# Nanobody substitutions at the surface of a bacterial toxin

The target was a bacterial toxin, or possibly one domain of it: MKPFRWSPEKNEIVKAERGMSFERIVVSIEAGGLLDILAHSNQAKYPGQRVLVVACDSYVYLVPFVEEEDYFFLKTVIPSRKATRDYLDQGETDAEK

The starting nanobody, numbered sequentially along its chain, was: QVQLQESGGGLVEAGGSLRLSCLGSGLNDDVDYMGWFRQAPGKEREFVASIIIFIGLTNYADSVKGRFTISRDNAKNTVYLQMSSLKPEDTAVYYCAGLEDWDEYVWGQGTQVTVSS

Predicted structure:
């Protein structure tokens, strides 16, 4: 997997405002927390972007990124209730069947 | 269409308390992050507090930590900012914000808070 890069300025924003960092996301990926990689749902506004679906501390974060020649550039970190329900509620328990 | 409406601003004496409310309309389950920002005259808008709605995880700017508390009433689609021990430097227009559309904020109109000495 190509190395990850990000804006240091954006990293400070996500740390201060969302309690998360790109470093913490990378640690979670390395620990097996990468659940999925999706195409970005809004290609008109965010052309060429894909999304890492990352589990961290029992919650799911969406991490839009662009693939560059030599690295993946992470754009932001967004907490997601919908993704947490979709990936962890189904993946954490076998519901009664 | 998401719309946010702040209320509860006003004039209050230093050391006093005030509770701001942010009512959301047009919200859906995809808006999981909401917060409060403020802008004093001649300054840039600055972060105050945020909440990840589903898990109740909160973050605060250092300047308000221990004095302000953000919370949500899920049944009312409302986020609150309880402000205590107010100082004149807390005087600002306070904006509610929701994180929508892949890292874009939706903003309310703002509510003025004025703290007199």
């Amino acid at each position: 997997m190509k190395p990850f890069r990000w804006s240091p300025e954006k990293n400070e924003i996500v740390k201060a405002e969302r309690g998360m960092s790109f470093e913490r996301i990378v640690v979670s990926i390395e620990a097996g927390g990468l659940l999925d990689i999706l195409a970005h749902s809004n290609q008109a506004k965010y052309p060429g972007q894909r999304v890492l679906v990352v589990a961290c501390d029992s919650y799911v974060y969406l991490v839009p990124f662009v693939e560059e020649e030599d690295y993946f550039f992470l754009k932001t970190v967004i907490p997601s209730r919908k993704a947490t329900r979709d990936y962890l509620d189904q993946g954490e328990t076998d519901a009664e069947k | 269409q998401v719309q946010l409406q702040e209320s509860g601003g006003g004039l209050v004496e230093a050391g006093g308390s005030l509770r701001l409310s942010c009512l959301g309309s047009g919200l859906n389950d995809d808006v999981d992050y909401m917060g409060w920002f403020r802008q004093a005259p001649g300054k840039e808008r600055e972060f105050v507090a945020s909440i990840i709605i589903f898990i109740g995880l909160t973050n605060y700017a250092d300047s308000v930590k221990g004095r302000f508390t953000i919370s949500r009433d899920n049944a009312k689609n409302t986020v609150y900012l309880q402000m205590s021990s107010l100082k004149p430097e807390d005087t600002a227009v306070y904006y509610c914000a929701g994180l929508e559309d892949w890292d874009e904020y939706v903003w309310g109109q703002g509510t003025q808070v004025t703290v007199s000495s």

All structures and binding outcomes here were computed, and no affinity measurement supports them.

## CDR2 and CDR1 beside target Tyr59 and Glu17

Round 1 tried I55T in CDR2, with no predicted change in binding. Threonine rested against target Tyr59 as isoleucine had, suggesting that a smaller, more polar side chain could serve here. The starting design remained the incumbent, the best so far.

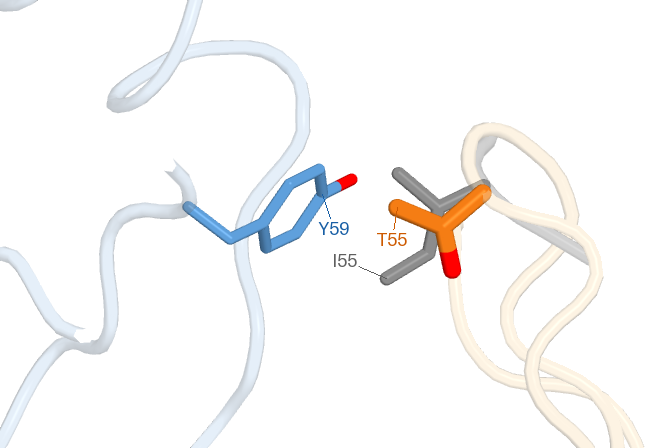
I55T beside target Tyr59, with the old side chain gray, the new one orange and the target's residues blue. The close-ups each come from a single predicted structure, whose polar contacts are dashed; the discussion ignores those that don't recur across predictions.

Round 2 made Y33W in CDR1, which was predicted to boost binding. Tyrosine had lain against target Glu17 and Arg18. Tryptophan kept the Arg18 contact and formed a hydrogen bond to the Glu17 backbone, probably because its indole NH was better placed than the tyrosine hydroxyl. This variant became the incumbent.

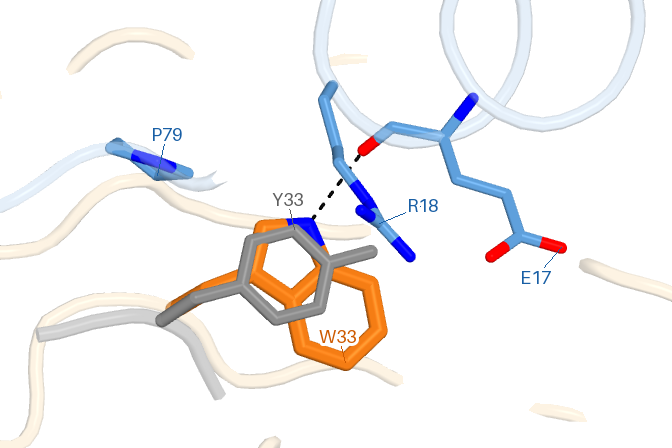
Y33W with target Glu17, Arg18 and Pro79.

## The CDR3 patch and the CDR1 contacts

W102Y, in round 3, performed on a par with the incumbent in silico and was not kept. In CDR3, tryptophan had covered a largely nonpolar patch of target His40, Val51, Leu62, Pro64 and Ile78 and hydrogen-bonded to Ser41. Tyrosine reached only His40, Leu62 and Pro64, so full coverage seemed unnecessary.

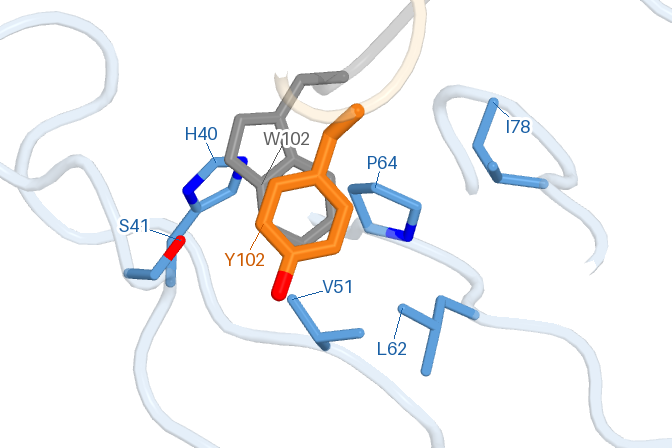
W102Y with target His40, Ser41, Val51, Leu62, Pro64 and Ile78.

Round 4 combined D30E, D32Y, L57F and Y105L for a large predicted loss. The variant could not be placed reliably on the toxin. Binder Asp32 had hydrogen-bonded to target Tyr59 and the Arg81 backbone, and binder Tyr105 to target Glu17. Losing either may have mattered, but neither was tested alone here.

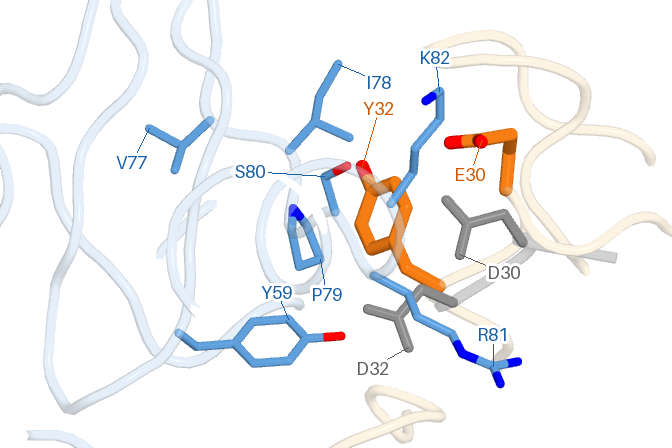
D32Y and D30E laid onto the earlier design's pose, with target Tyr59 and Val77 through Lys82.

In round 5, D30R, W33I, L57S and Y105F underperformed badly in silico, again leaving the binding mode uncertain. The side chains of binder Ile33 and Phe105 could not supply the hydrogen bonds their predecessors had made to target Glu17, one possible cause.

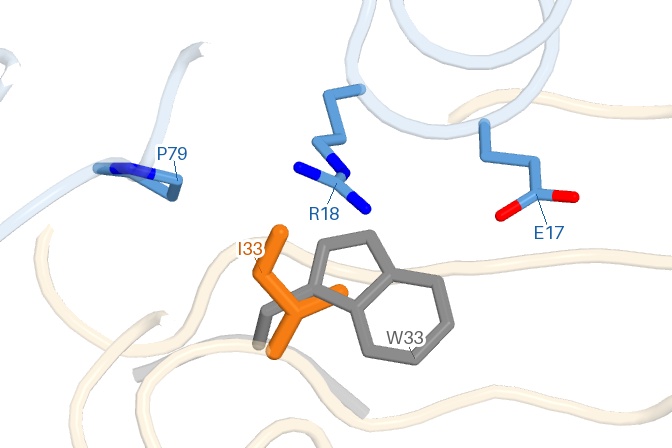
W33I laid onto the earlier design's pose, with target Glu17, Arg18 and Pro79.

Round 6 brought D30S, F54E, W102N and D103W, leaving predicted binding about level and the incumbent in place. Binder Asn102 only brushed target His40, and position 103 gave up its salt bridges to target Lys10 and Arg18. However, the new Trp103 covered much of the vacated patch, including target Val51, Pro64 and Ile78, which may have compensated. Binder Glu54 kept phenylalanine's contacts with target Tyr59 and Arg81.

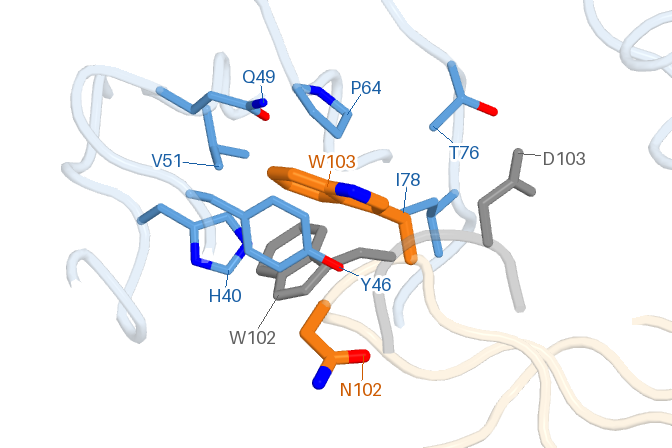
D103W and W102N with target His40, Tyr46, Gln49, Val51, Pro64, Thr76 and Ile78.

D32M, W33L, L99D and D103T, in round 7, were predicted to diminish binding sharply. No dependable arrangement of the complex emerged. The set removed the hydrogen-bonding side chains of binder Asp32 and Trp33 along with the charge of Asp103, so blame could not be divided.

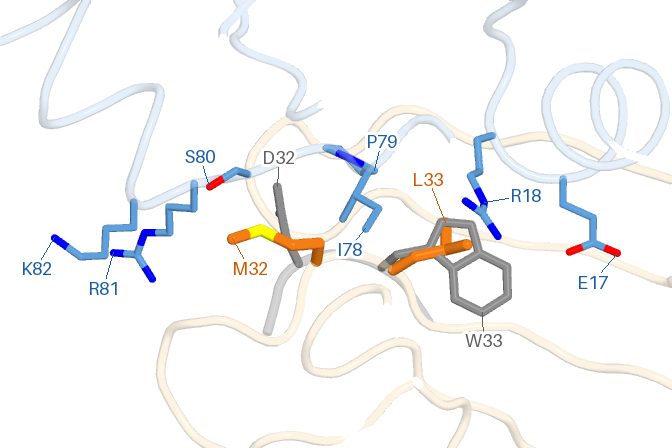
D32M and W33L laid onto the earlier design's pose, with target Glu17, Arg18 and Ile78 through Lys82.

Round 8 joined F54G, D101E, W102Y and D103R, a predicted gain that became the incumbent. The substituted residues did little to explain it. Binder Gly54, Glu101 and Arg103 only grazed the toxin, the salt bridges from position 103 vanished, and Tyr102 met target His40, Ser41 and Leu62. The benefit may have been indirect: binder Asp32 added contact with target Pro79 and a hydrogen bond to the Ser80 backbone, while binder Asp29 reached target Lys82.

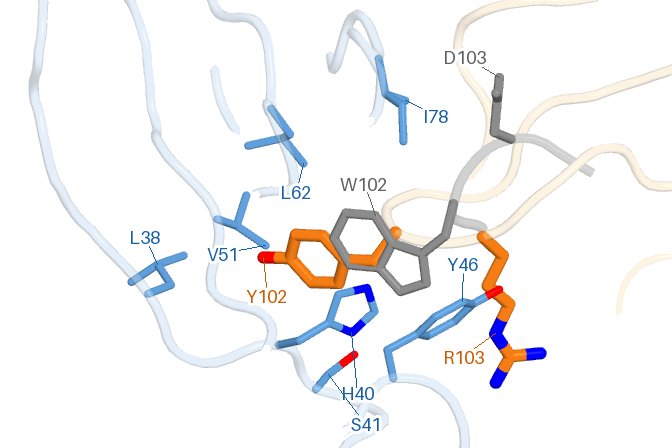
W102Y and D103R with target Leu38, His40, Ser41, Tyr46, Val51, Leu62 and Ile78.

## Around target Tyr59 and Pro79 to Arg81

Round 9 tested G54M in CDR2, and the predicted loss was large. Glycine had skimmed target Tyr59 and Arg81, whereas methionine found no lasting partner. The nanobody shifted, and its Asp32 lost the new contacts with target Pro79 and Ser80. Bulk alone was an unlikely cause, since phenylalanine and glutamate had both fitted here in earlier backgrounds.

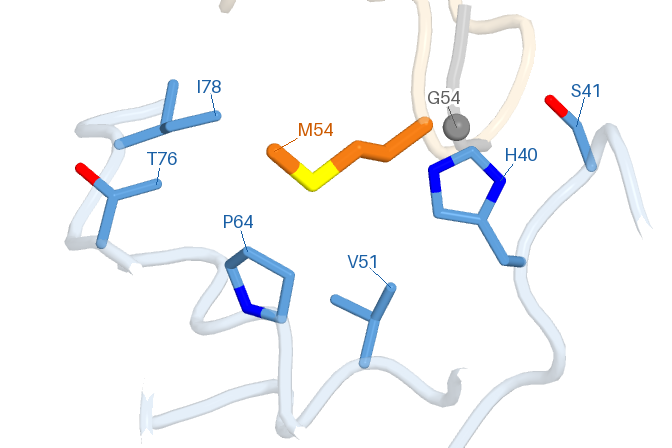
G54M, with the old binder laid onto the new pose, and target His40, Ser41, Val51, Pro64, Thr76 and Ile78.

With D32S, I55W, Y102F and R103T, round 10 underperformed the incumbent by a wide margin in silico. Binder Ser32 still hydrogen-bonded to the target backbone, at Pro79 and Arg81, but no longer engaged Tyr59. Binder Phe102 retained only target His40. These losses may have outweighed binder Trp55's added contact with target Asp57.

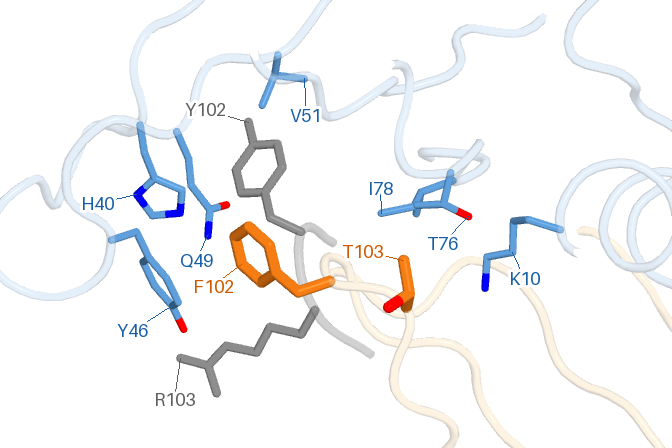
Y102F and R103T with target Lys10, His40, Tyr46, Gln49, Val51, Thr76 and Ile78.

Round 11 introduced D32I, L57T, Y102S and E104D, which were predicted to diminish binding greatly. Binder Ile32 leaned on target Ile78 and Pro79 without aspartate's hydrogen bonds, and binder Ser102 largely left its patch. A new salt bridge from binder Asp104 to target Lys45 apparently could not make up the difference.

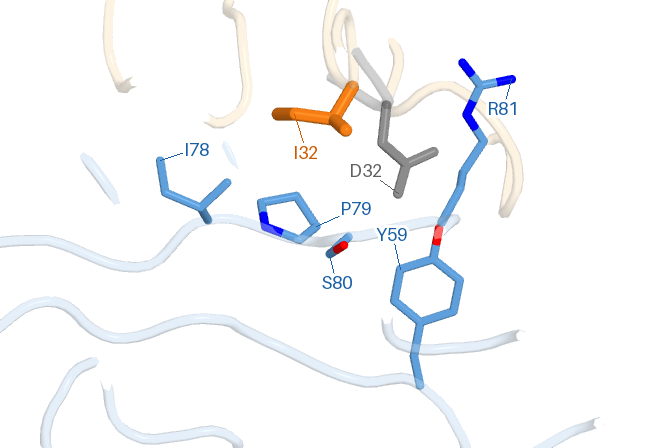
D32I with target Tyr59, Ile78, Pro79, Ser80 and Arg81.

D32E, L99Y, E104T and Y105F produced a steep predicted loss in round 12, with no trustworthy placement on the toxin. Glutamate preserved the charge at binder position 32 but may have been too long. Alternatively, tyrosine may have crowded the space binder Leu99 had filled against target Arg18 and Ile78, or the loss of binder Tyr105's hydrogen bonds to target Glu17 and Arg18 may have counted.

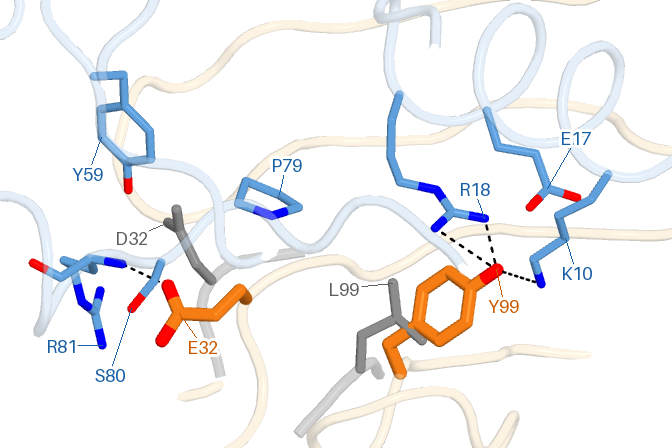
D32E and L99Y laid onto the earlier design's pose, with target Lys10, Glu17, Arg18, Tyr59, Pro79, Ser80 and Arg81.

## The charged contacts and the backbone near target Arg81

Round 13 made V31I, I53L, L57N and R103D, and the result outperformed the incumbent in silico and replaced it. Binder Arg103 had only skirted target Tyr46 and Ile78. The returning aspartate recovered salt bridges to target Lys10 and Arg18 and a hydrogen bond to Thr76, a natural match for that positive site. Binder Ile31 also hydrogen-bonded through its backbone to target Arg81, and binder Leu53 settled against the same residue, so the credit could not be assigned to one substitution.

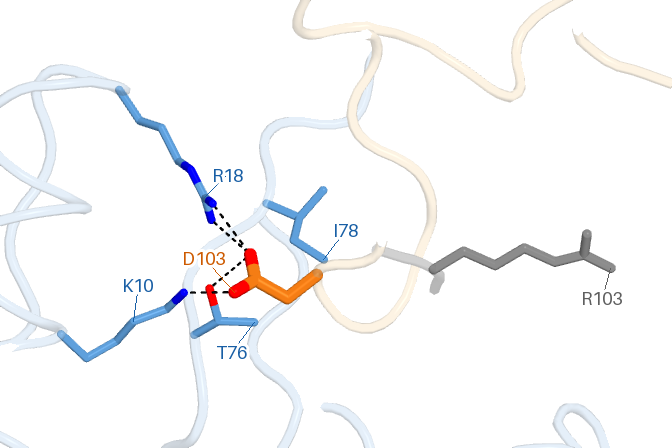
R103D, with the old binder laid onto the new pose, and target Lys10, Arg18, Thr76 and Ile78.

N28W in CDR1 was predicted to be neutral in round 14 and was not adopted. This position hydrogen-bonded to target Arg81 through its own backbone before and after, which probably made the side chain unimportant.

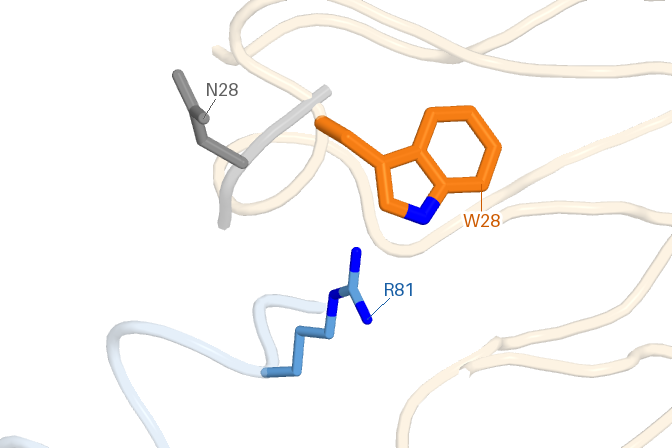
N28W beside target Arg81.

Round 15 tried I52F, I55T, N59Q and L99E, for a large predicted loss. Binder Glu99 formed a salt bridge with target Arg18 while binder Asp103 lost its own, suggesting competition between the acids. Binder Phe52 traded target Tyr59 for Arg18 and Tyr61, and binder Gln59 spread across target Glu17 to Gly19 as binder Trp33 lost its packing against Glu17. The new contacts seemed to displace established ones.

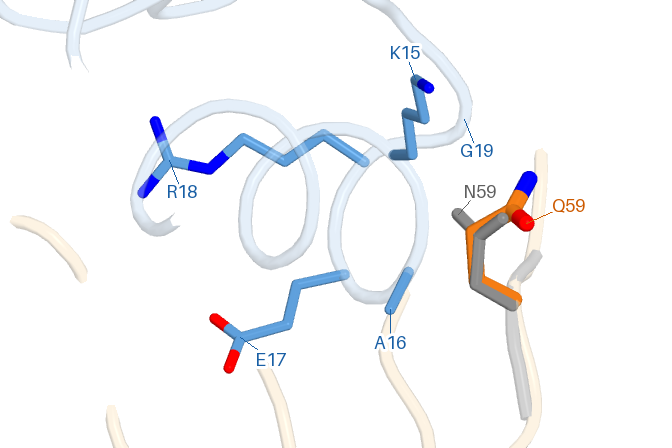
N59Q with target Lys15, Ala16, Glu17, Arg18 and Gly19.

In round 16, E104Q in CDR3 left predicted binding essentially unchanged, and the incumbent stood. Glutamate had formed a salt bridge with target Lys45 and a hydrogen bond with Tyr46, while glutamine merely brushed Tyr46. Those bonds evidently added little, perhaps because water competed for them.

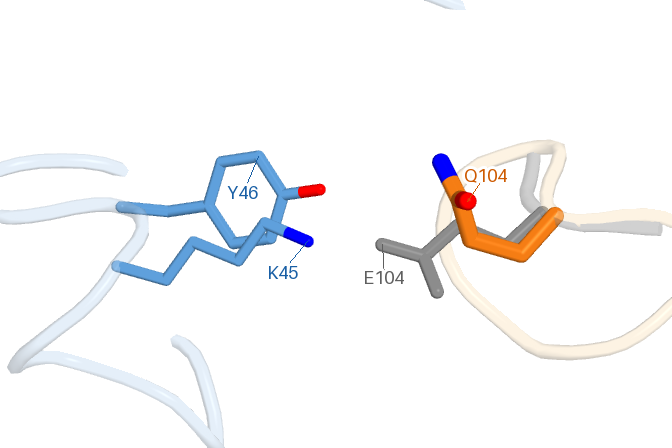
E104Q with target Lys45 and Tyr46.

Round 17 combined I31K, N59V, E101V and E104V, which were predicted to diminish binding. Binder Lys31 kept the backbone bond to target Arg81 but put a positive charge near it. Binder Val59 loosened asparagine's contact with target Glu17, and binder Val104 disengaged. Given round 16, the lost salt bridge to target Lys45 was unlikely to be the whole explanation.

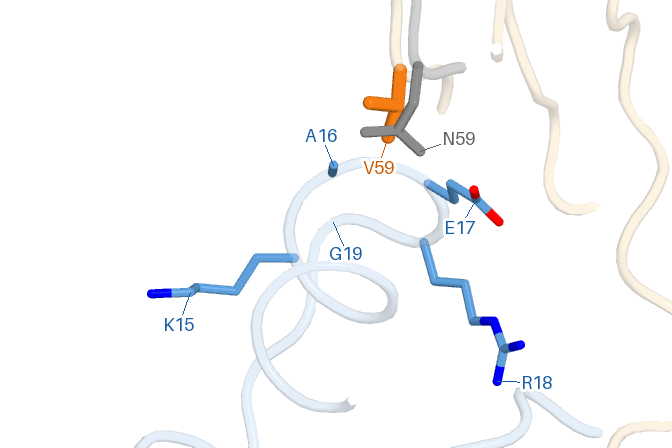
N59V with target Lys15, Ala16, Glu17, Arg18 and Gly19.

L27M, G54P, L99P and D103T fell far below the incumbent in silico in round 18, and the complex could not be modelled with confidence. The prolines may have distorted CDR2 and CDR3, while binder Thr103 lacked the charge to pair with target Lys10 and Arg18.

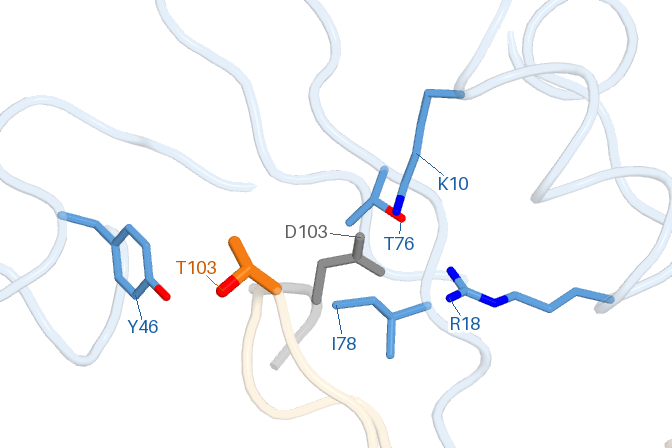
D103T with target Lys10, Arg18, Tyr46, Thr76 and Ile78.

Round 19 made D32P alone, a large predicted loss. Aspartate had hydrogen-bonded to target Tyr59 and the backbone of Ser80 and Arg81, whereas proline only rested against Pro79. Neighboring CDR1 contacts rearranged, with binder Asp30 taking over target Lys82 and Arg85 from binder Asp29. Proline may have bent the loop, but the result agreed with every other replacement of Asp32 in pointing to the value of its hydrogen bonds.

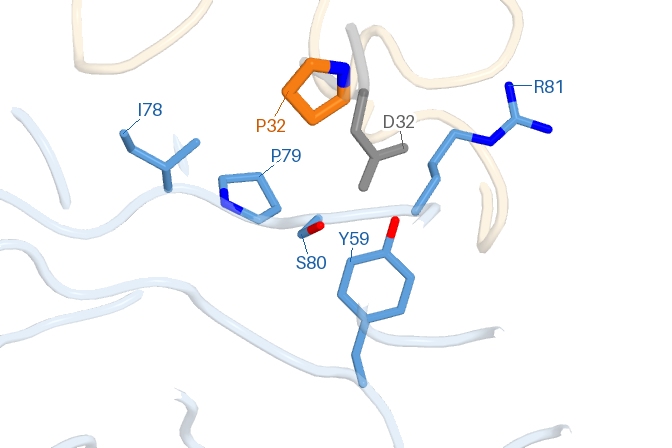
D32P with target Tyr59, Ile78, Pro79, Ser80 and Arg81.

## The interface as a whole

The round 13 design was the best overall. It carried V31I, Y33W, I53L, F54G, L57N, D101E and W102Y, had a confidently modelled interface, and far outperformed the starting nanobody in silico.

Its sequence was: QVQLQESGGGLVEAGGSLRLSCLGSGLNDDIDWMGWFRQAPGKEREFVASIILGIGNTNYADSVKGRFTISRDNAKNTVYLQMSSLKPEDTAVYYCAGLEEYDEYVWGQGTQVTVSS

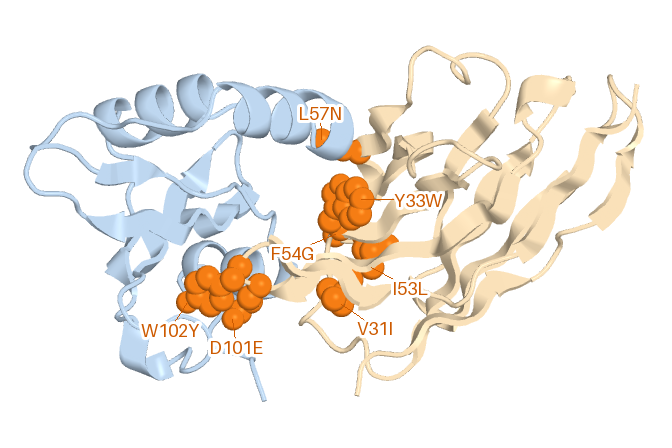
The whole final complex, with the target pale blue, the binder pale orange and side chains differing from the start as orange spheres.

The predictions favored a binder anchored through CDR1. Position 32 called for aspartate, short and able to hydrogen-bond to target Tyr59 and the Ser80 and Arg81 backbone. Position 33 did best with tryptophan, which bonded to the target's Glu17 backbone and lay against Arg18.

In CDR3, the favored arrangement placed an aromatic ring on the patch around target Val51 and Pro64, with tyrosine and tryptophan comparable at binder position 102. Binder Asp103 complemented target Lys10 and Arg18, although other residues were tolerated there in some combinations. Binder Leu99, against target Arg18 and Ile78, and Tyr105, bonded to target Glu17 and Arg18, looked worth keeping, though they were only ever replaced alongside other residues.

Binder positions 28, 55 and 104 each accepted a substitution with little predicted effect. The predictions argued against replacing binder Asp32 or putting methionine at position 54 and, less conclusively, against aliphatic residues at 33 or a second acid competing for target Arg18.